# Shaping a nanobody against a four-helix bundle

The target is a four-helix bundle protein from a Kofleriaceae bacterium.

Target sequence: MFHAQTIAHEFVAAVRPVIAAVKPQDGNLADQLKRASTSASLNLAEGNRRAGRDRVARFRIASGECGEAVDALRLAVGFGYVADGAIADALGLGDRLGAMLWRLTHPRP

Starting nanobody, numbered sequentially along the chain: EVQLQASGGGFVQPGGSLRLSCAASGATSSNDFMGWFRQAPGKEREFVSAIHVVNSSRHYYADSVKGRFTISRDNSKNTVYLQMNSLRAEDTATYYCAWIRLYRRVGVDVYWGQGTQVTVSS

Backbone model:
């Protein structure tokens, strides 16, 4: 749980320079990156403070927001705002965070 | 391989309108976009607009064209349209249709069509 939050904070930090590069050219995509990445981290943190169905519901929201942020990173390359290398660190962290959020939403002992 | 045929360019006065179309043929995937880029002489090619090939509610515009250009897709064909209203001299460029392939795990590929010239003269 603490490990996932650490990865989420690192993800948000890694997305920040991509937001800065996109913002002068496409405010909507930059806002999507910012909103989705920060929302993933905040909903993970909220889920950690909850129990039962509310906990899983928060983690599901975080998972969706993480996926949206990763899609937006790829669009930033696809639209030509940044090069592939500019998103590599953020993509790696986003993939790790996504995998952790998947486990948090599918616990099956 | 994706093949792209763009048309609809021309000459218009400032404030005028044009509609570009682009027909695609070839294999498609569920996580691709079709869209438009443009390149003015002496400038880098820049993004204009894109729409998701399955989910039409997913569409994007560069800030420079937002509110003036509308991208849409023909549900019955692999064809996208760019309605260009309130045209300005700075919209003068060669417009390129593009297929943007987003792989779910790795990479982005962009496939280019032939350009069509748009000239907005004051």
């Amino acid at each position: 749980m603490f490990h996932a939050q650490t990865i989420a904070h690192e993800f948000v930090a890694a997305v920040r320079p991509v937001i800065a590069a996109v913002k002068p050219q496409d405010g909507n995509l930059a806002d999507q990156l910012k909103r989705a990445s920060t929302s993933a981290s905040l909903n993970l943190a909220e889920g950690n403070r909850r129990a039962g169905r509310d906990r899983v519901a928060r983690f599901r929201i975080a998972s969706g927001e993480c996926g949206e942020a990763v899609d937006a990173l790829r669009l930033a390359v696809g639209f030509g705002y940044v090069a592939d290398g500019a998103i590599a660190d953020a993509l790696g962290l986003g993939d790790r965070l996504g995998a952790m959020l998947w486990r948090l939403t599918h616990p099956r002992p | 391989e994706v093949q792209l045929q763009a048309s609809g360019g021309g000459f218009v006065q400032p404030g005028g309108s044009l509609r570009l179309s682009c027909a695609a043929s070839g294999a498609t995937s569920s996580n691709d976009f079709m869209g438009w880029f443009r390149q003015a002489p002496g400038k880098e090619r820049e993004f204009v607009s894109a729409i998701h090939v399955v989910n039409s509610s997913r569409h994007y515009y560069a800030d420079s064209v937002k509110g003036r250009f509308t991208i849409s897709r023909d549900n019955s064909k692999n064809t996208v349209y760019l309605q260009m209203n309130s045209l300005r001299a700075e919209d003068t460029a060669t417009y390129y249709c593009a297929w943007i392939r987003l792989y779910r795990r790795v990479g982005v590929d962009v496939y280019w069509g032939q350009g069509t010239q748009v000239t907005v003269s004051s």

All structures and effects on binding described here are computed predictions, not measurements.

## CDR3, CDR1 and the helix carrying target R74

The first mutant is R105->W in the binder's CDR3, where the arginine makes a backbone hydrogen bond to target R74. What this does to predicted binding is essentially nothing, so the starting design remains the current lead. The tryptophan finds no steady partner, while binder R58 gains a salt bridge to target D71 and binder V108 meets target G78. Gains and losses may cancel.

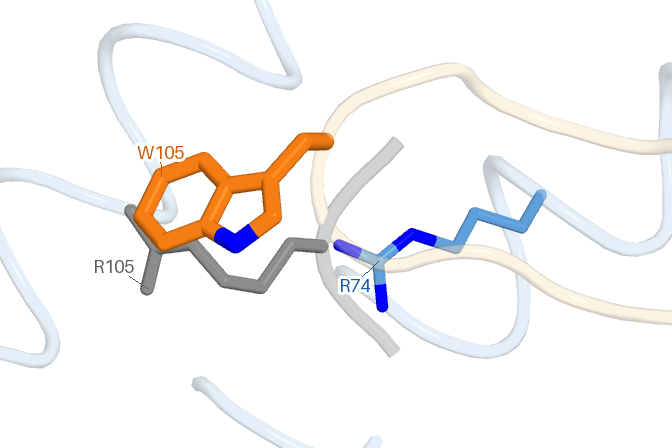
R105->W near target R74, with the old side chain gray, the new one orange and the target blue. The close-ups each come from a single predicted structure, whose polar contacts are dashed; the discussion ignores those that don't recur across predictions.

Next comes F33->W/V106->G/G107->Y. F33, in CDR1, rests on target L75, V106 grazes target R74, and G107 has no regular contact. The modelled association is stronger, and this becomes the current lead. W33 stays on L75, G106 brushes target R74 and L91, Y107 is unengaged, and binder R105 loses its hydrogen bond. A broader ring or a more flexible loop could help, but the contacts single out neither.

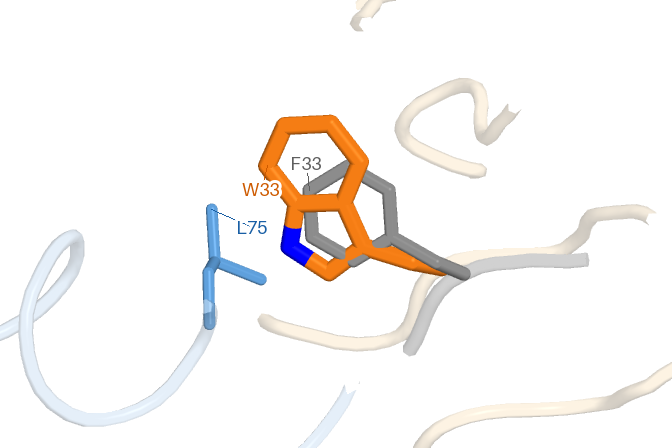
F33->W beside target L75.

In L102->S/G106->F/V108->Y, the outgoing leucine lies against target R74 and L75, the glycine skims R74 and L91, and the valine leans on R74. This one is predicted to bind far worse, and it cannot be placed reliably on the target. Removing a hydrophobic contact while adding two bulky rings may disrupt the loop's fit.

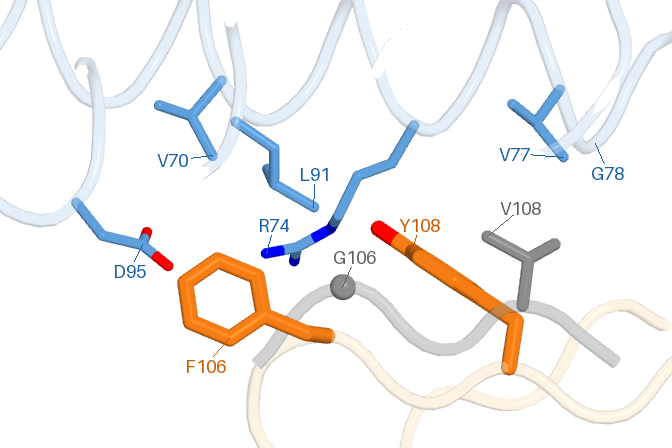
V108->Y and G106->F laid onto the earlier pose, near target R74, V77, G78 and L91.

## The CDR3 backbone and CDR2

D109->P replaces a CDR3 aspartate that has no lasting contact with the target. The predicted effect on binding is negligible, and the current lead stands. Proline makes no contact either, so the site appears to tolerate a restricted backbone and the loss of a charge.

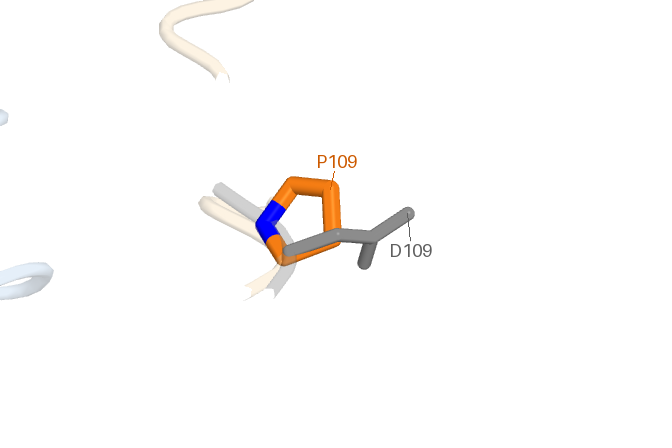
D109->P, with no target residue close enough to draw.

R58->I/D109->P pairs that proline with a substitution in CDR2, where R58 also lacks a steady partner. The computed interaction is about as strong as the current lead's, and the pair is not kept. Neither new residue engages the target, which probably explains the indifference.

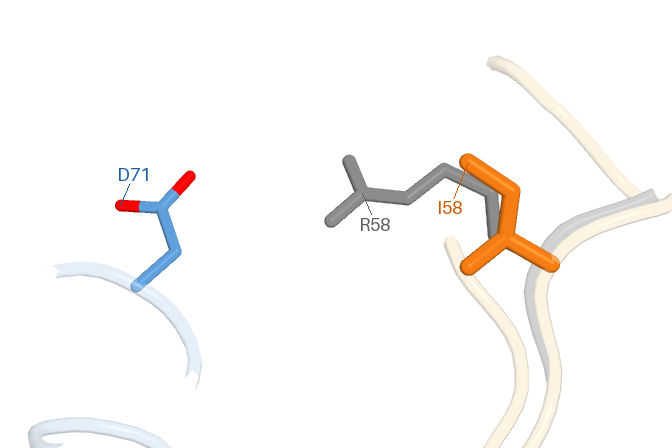
R58->I near target D71.

R104->G/D109->P combines the proline with removal of a CDR3 arginine that has no consistent contact. This mutant is expected to bind better and becomes the current lead. The pose shifts: G104 lightly touches target R74 and D84, and P109 settles on target G78. Binder R58 now lies against target D71 and forms a salt bridge with it, and binder Y60 meets target Q32. In exchange, binder F47 leaves target Y81 and binder D63 leaves target Q25.

Since proline alone is neutral, the glycine seems to make the difference, possibly in partnership with it. Glycine allows backbone angles that other residues resist, which may let the loop reseat.

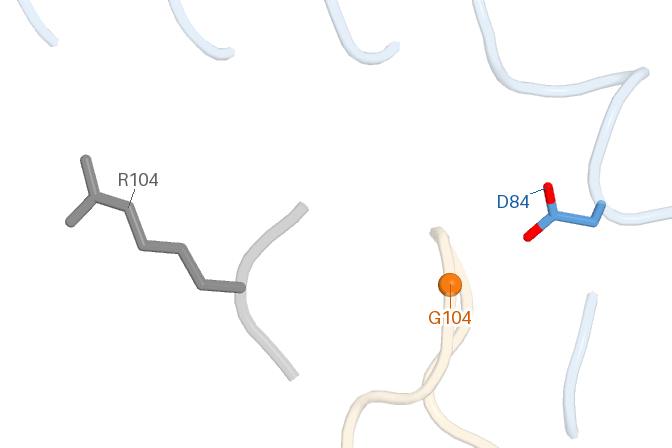
R104->G near target D84, with the old binder laid onto the new pose.

## The target surface from D71 to F79

A50->Y/G106->R/Y107->L alters both CDR2 and CDR3. In the current lead, A50 sits on target F79, and G106 grazes target R74, V77 and D84. Y107 now lies across target D71, R74 and L75, with main-chain hydrogen bonds to R74 and G78.

The substitutions sharply reduce predicted binding. R106 gains a salt bridge to target D84 and packing on V77, and L107 keeps the tyrosine's contacts except the bond to G78. But Y50 lands on target L75, and the pose moves. Binder E46 and F47 pick up target N28, while binder W33, F47 and R58 lose their packing on target L75, F79 and D71, respectively. Tyrosine may be too large for position 50, though it is not tested alone.

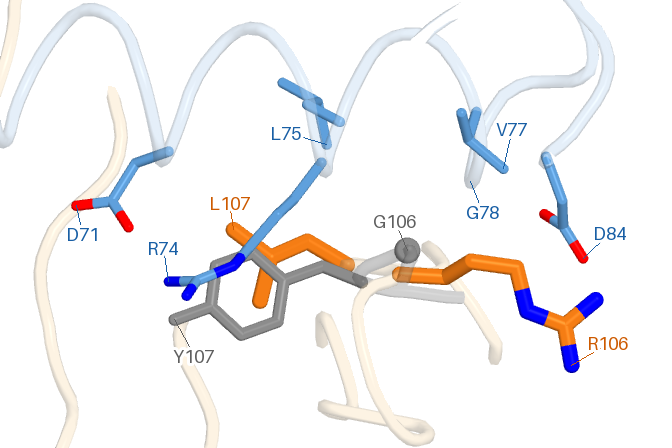
Y107->L and G106->R among target D71, R74, L75, V77, G78 and D84.

A50->G/L102->V/Y107->F trims the alanine on target F79, the leucine on target R74 and the tyrosine spanning target D71, R74 and L75. The predicted association is much weaker than the current lead's. No dependable pose emerges, so it is only a guess that these small deletions together loosen a close fit.

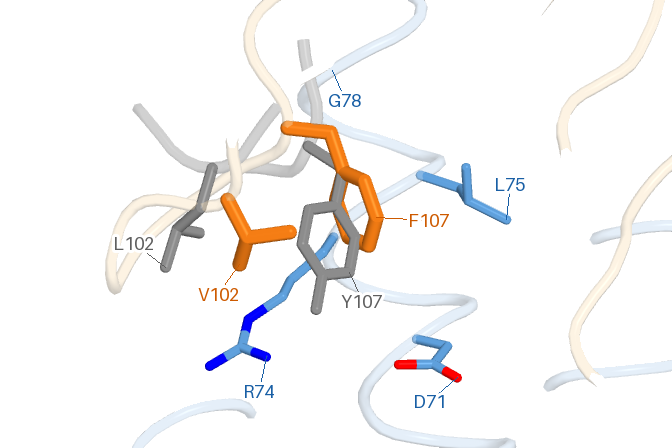
Y107->F and L102->V with target D71, R74, L75 and G78.

Y107->F/V108->I removes the same tyrosine's hydroxyl and enlarges the valine that covers target V77 and G78. The model has this mutant binding far worse. Neither new residue holds a contact, and binder R58 stops packing against target D71. Both substitutions are chemically conservative, which suggests that this stretch of loop needs a precise shape, but their effects cannot be separated.

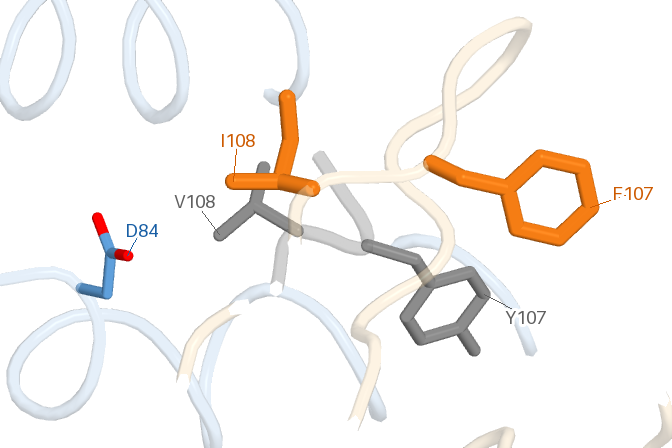
Y107->F and V108->I with target D84, the old binder laid onto the new pose.

## Around target D71 and D84

R58->L replaces the arginine that lies against target D71 and pairs with its charge. The effect is to reduce predicted binding. Leucine has no stable contact, and new hydrogen bonds from binder Y60 to target Q32 and binder Y107 to target D71 do not compensate. The lost salt bridge is the likely cause. That fits the harmless isoleucine tried earlier, when R58 had no steady partner to lose.

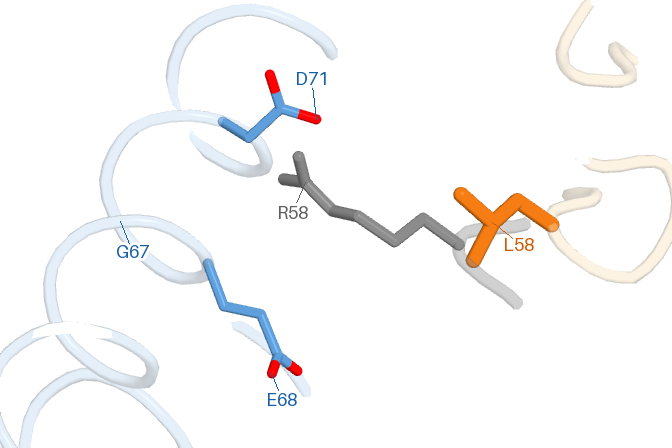
R58->L near target G67, E68 and D71.

G104->Q/R105->N/P109->A changes the glycine that brushes target R74 and D84, the proline on target G78, and the arginine at 105. In the current lead, R105 stretches over target D84, I87, A88 and L91, with a salt bridge to D84 and backbone hydrogen bonds to R74 and D84.

The modelled interaction is weaker. All three positions disengage, and the pose shifts, restoring the earlier contacts of binder F47 with target Y81 and binder D63 with target Q25. Binder R58 loses its packing on target D71. The nanobody seems to slip back toward its former seating.

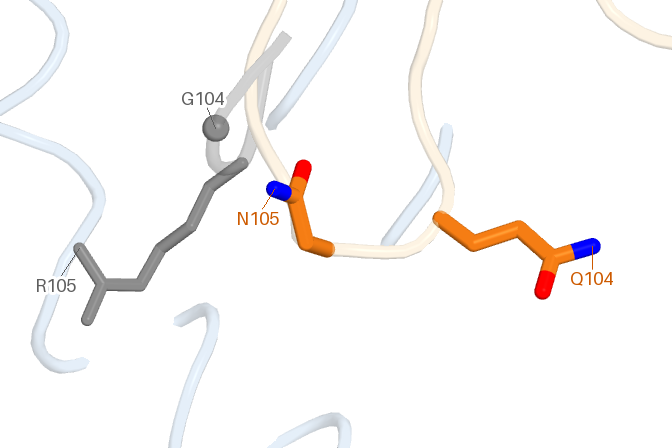
R105->N and G104->Q, the old binder laid onto the new pose, with no target residue close enough to draw.

R105->Y changes only that arginine, the partner of target D84 and its neighbors. The prediction is that it binds far worse. Tyrosine still covers target D84, I87, A88 and L91, but the salt bridge and backbone hydrogen bonds disappear, as does the packing of binder V108 on target G78 and binder K66 on target N28. Covering this patch is apparently not enough without the polar interactions. Tryptophan was probably tolerated at the start because R105 had not yet reached D84.

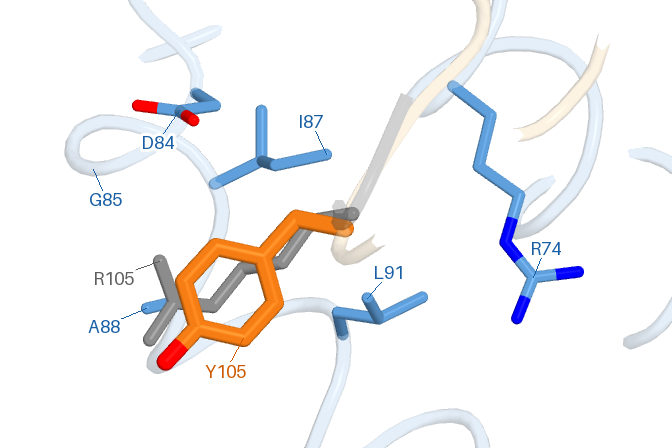
R105->Y with target R74, D84, I87, A88 and L91.

G104->N/R105->Y/Y107->P replaces the glycine near target R74 and D84, the arginine paired with D84, and the tyrosine bonded to the target's main chain. Computed binding falls steeply, with no trustworthy pose. R105->Y is already costly alone, and proline, lacking an amide hydrogen, may further disturb the backbone pairing at 107.

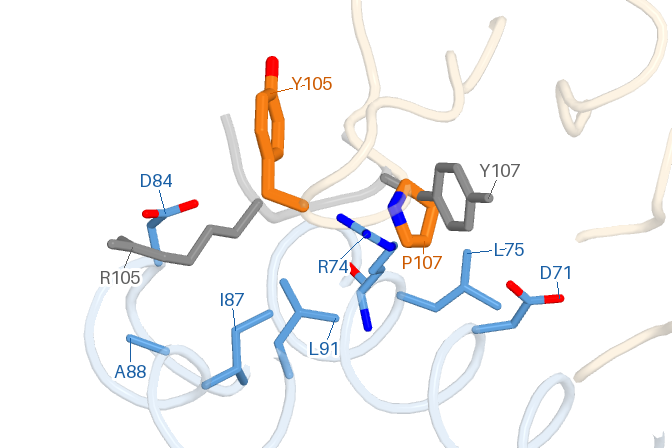
R105->Y and Y107->P laid onto the earlier pose, near target D71, R74, L75 and D84.

In W33->R/Y103->N/R105->Y, the tryptophan being replaced rests on target D71 and L75, Y103 just reaches target D84, and R105 holds its salt bridge. The expected association is much weaker than the current lead's, and the model settles on no clear arrangement. Beyond the loss of R105, putting a charge beside hydrophobic target L75 may be unfavorable.

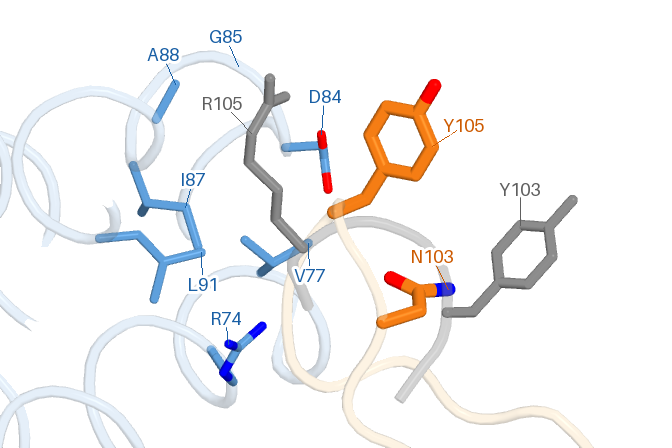
R105->Y and Y103->N laid onto the earlier pose, near target R74, V77, D84 and L91.

Y103->F/R105->I takes the hydroxyl from the tyrosine skimming target D84 and puts a branched hydrocarbon in place of the arginine paired with it. This mutant is predicted to bind far worse. I105 keeps the packing on target D84, I87, A88 and L91 and the backbone bond to R74, but loses both polar links to D84. F103 is unengaged, and binder V108 comes off target G78. The resemblance to R105->Y again points to the arginine's interactions with D84.

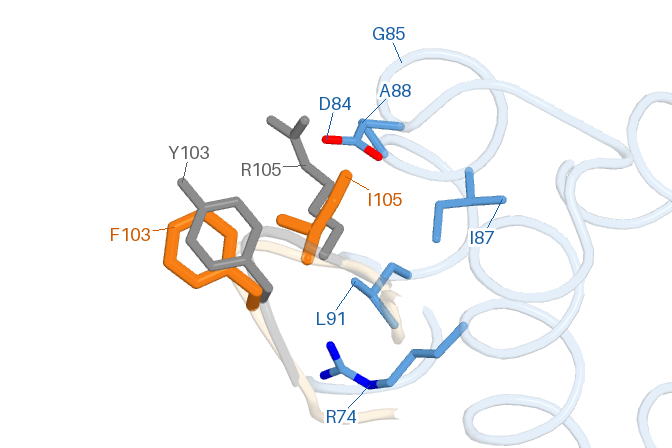
R105->I and Y103->F with target R74, D84, I87, A88 and L91.

## CDR3 beside target R74, L75 and F79

I100->L moves the branch point of a CDR3 side chain that only grazes target L75. What it does to predicted binding is improve it, making this the current lead. L100 now nestles against target F79. The two side chains are the same size and similarly hydrophobic, so shape is the likely reason: branching farther from the backbone seems to bring the methyl groups to the ring.

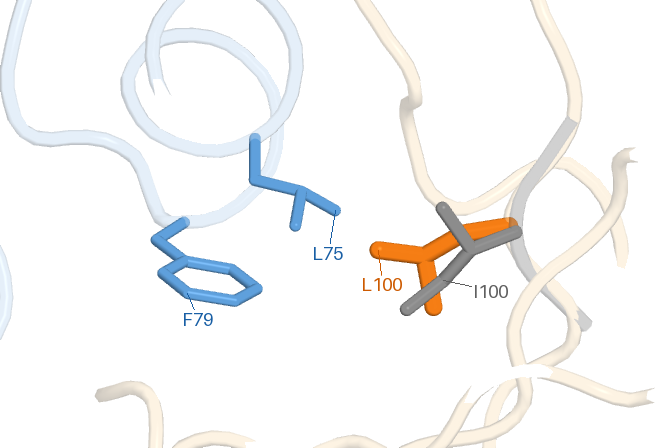
I100->L beside target L75 and F79.

L102->M/Y107->K exchanges the leucine on target R74 and the tyrosine across target D71, R74 and L75 for flexible chains. The modelled interaction is much weaker, and no reliable pose is found. Lysine could in principle pair with D71, but it would also sit near positively charged R74 and offers no flat ring. The methionine may contribute too.

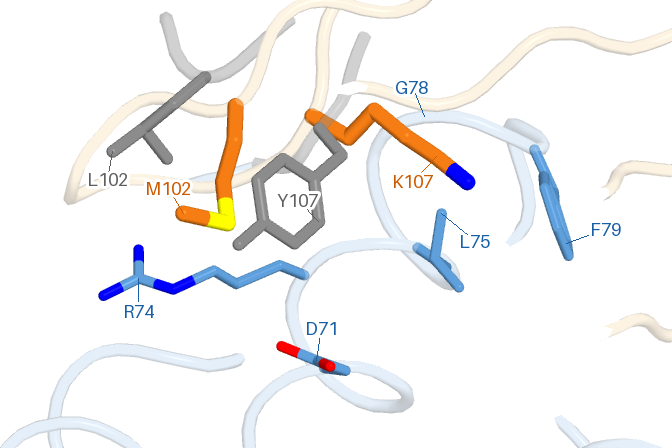
Y107->K and L102->M laid onto the earlier pose, near target D71, R74, L75, G78 and F79.

## The whole interface

The best design carries F33->W/I100->L/R104->G/V106->G/G107->Y/D109->P. It is predicted to bind far better than the starting nanobody, with a confidently modelled interface.

Final sequence: EVQLQASGGGFVQPGGSLRLSCAASGATSSNDWMGWFRQAPGKEREFVSAIHVVNSSRHYYADSVKGRFTISRDNSKNTVYLQMNSLRAEDTATYYCAWLRLYGRGYVPVYWGQGTQVTVSS

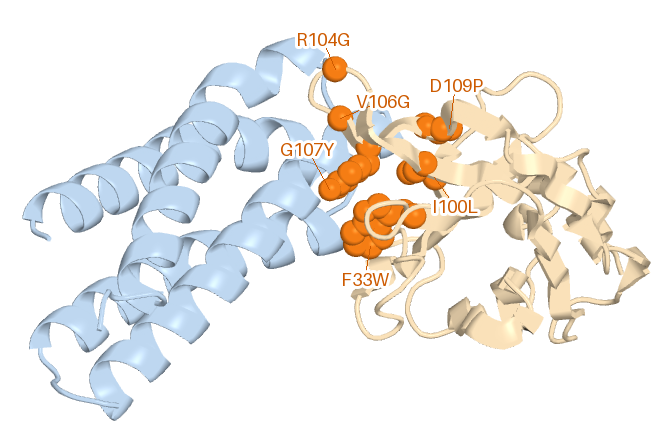
The final complex, with the target pale blue, the binder pale orange and the side chains that differ from the start as orange spheres.

The predictions favor a binder that covers target L75 and F79 with well-fitted hydrophobic and aromatic side chains: W33, F47, a small A50, Y60, and leucine rather than isoleucine at 100. Two binder arginines flank this core, R58 for target D71 and R105 for target D84. Single substitutions support both, with R105 the more costly to replace. At the edge, framework residues Y61, D63 and K66 hydrogen-bond around target N28, though their importance is untested.

In CDR3, the favored arrangement has glycines at 104 and 106, L102 against target R74, Y107 bonded to the target's main chain, and V108 and P109 over target G78. Most of that evidence comes from combined substitutions, so it supports the loop as a unit more than any one residue.

Once the loop is seated this way, the predictions argue against trading either arginine for an uncharged side chain, even one that preserves the packing. They also discourage disturbing L102 or Y107, since every mutant that replaces either has far worse computed binding, although always with other substitutions alongside.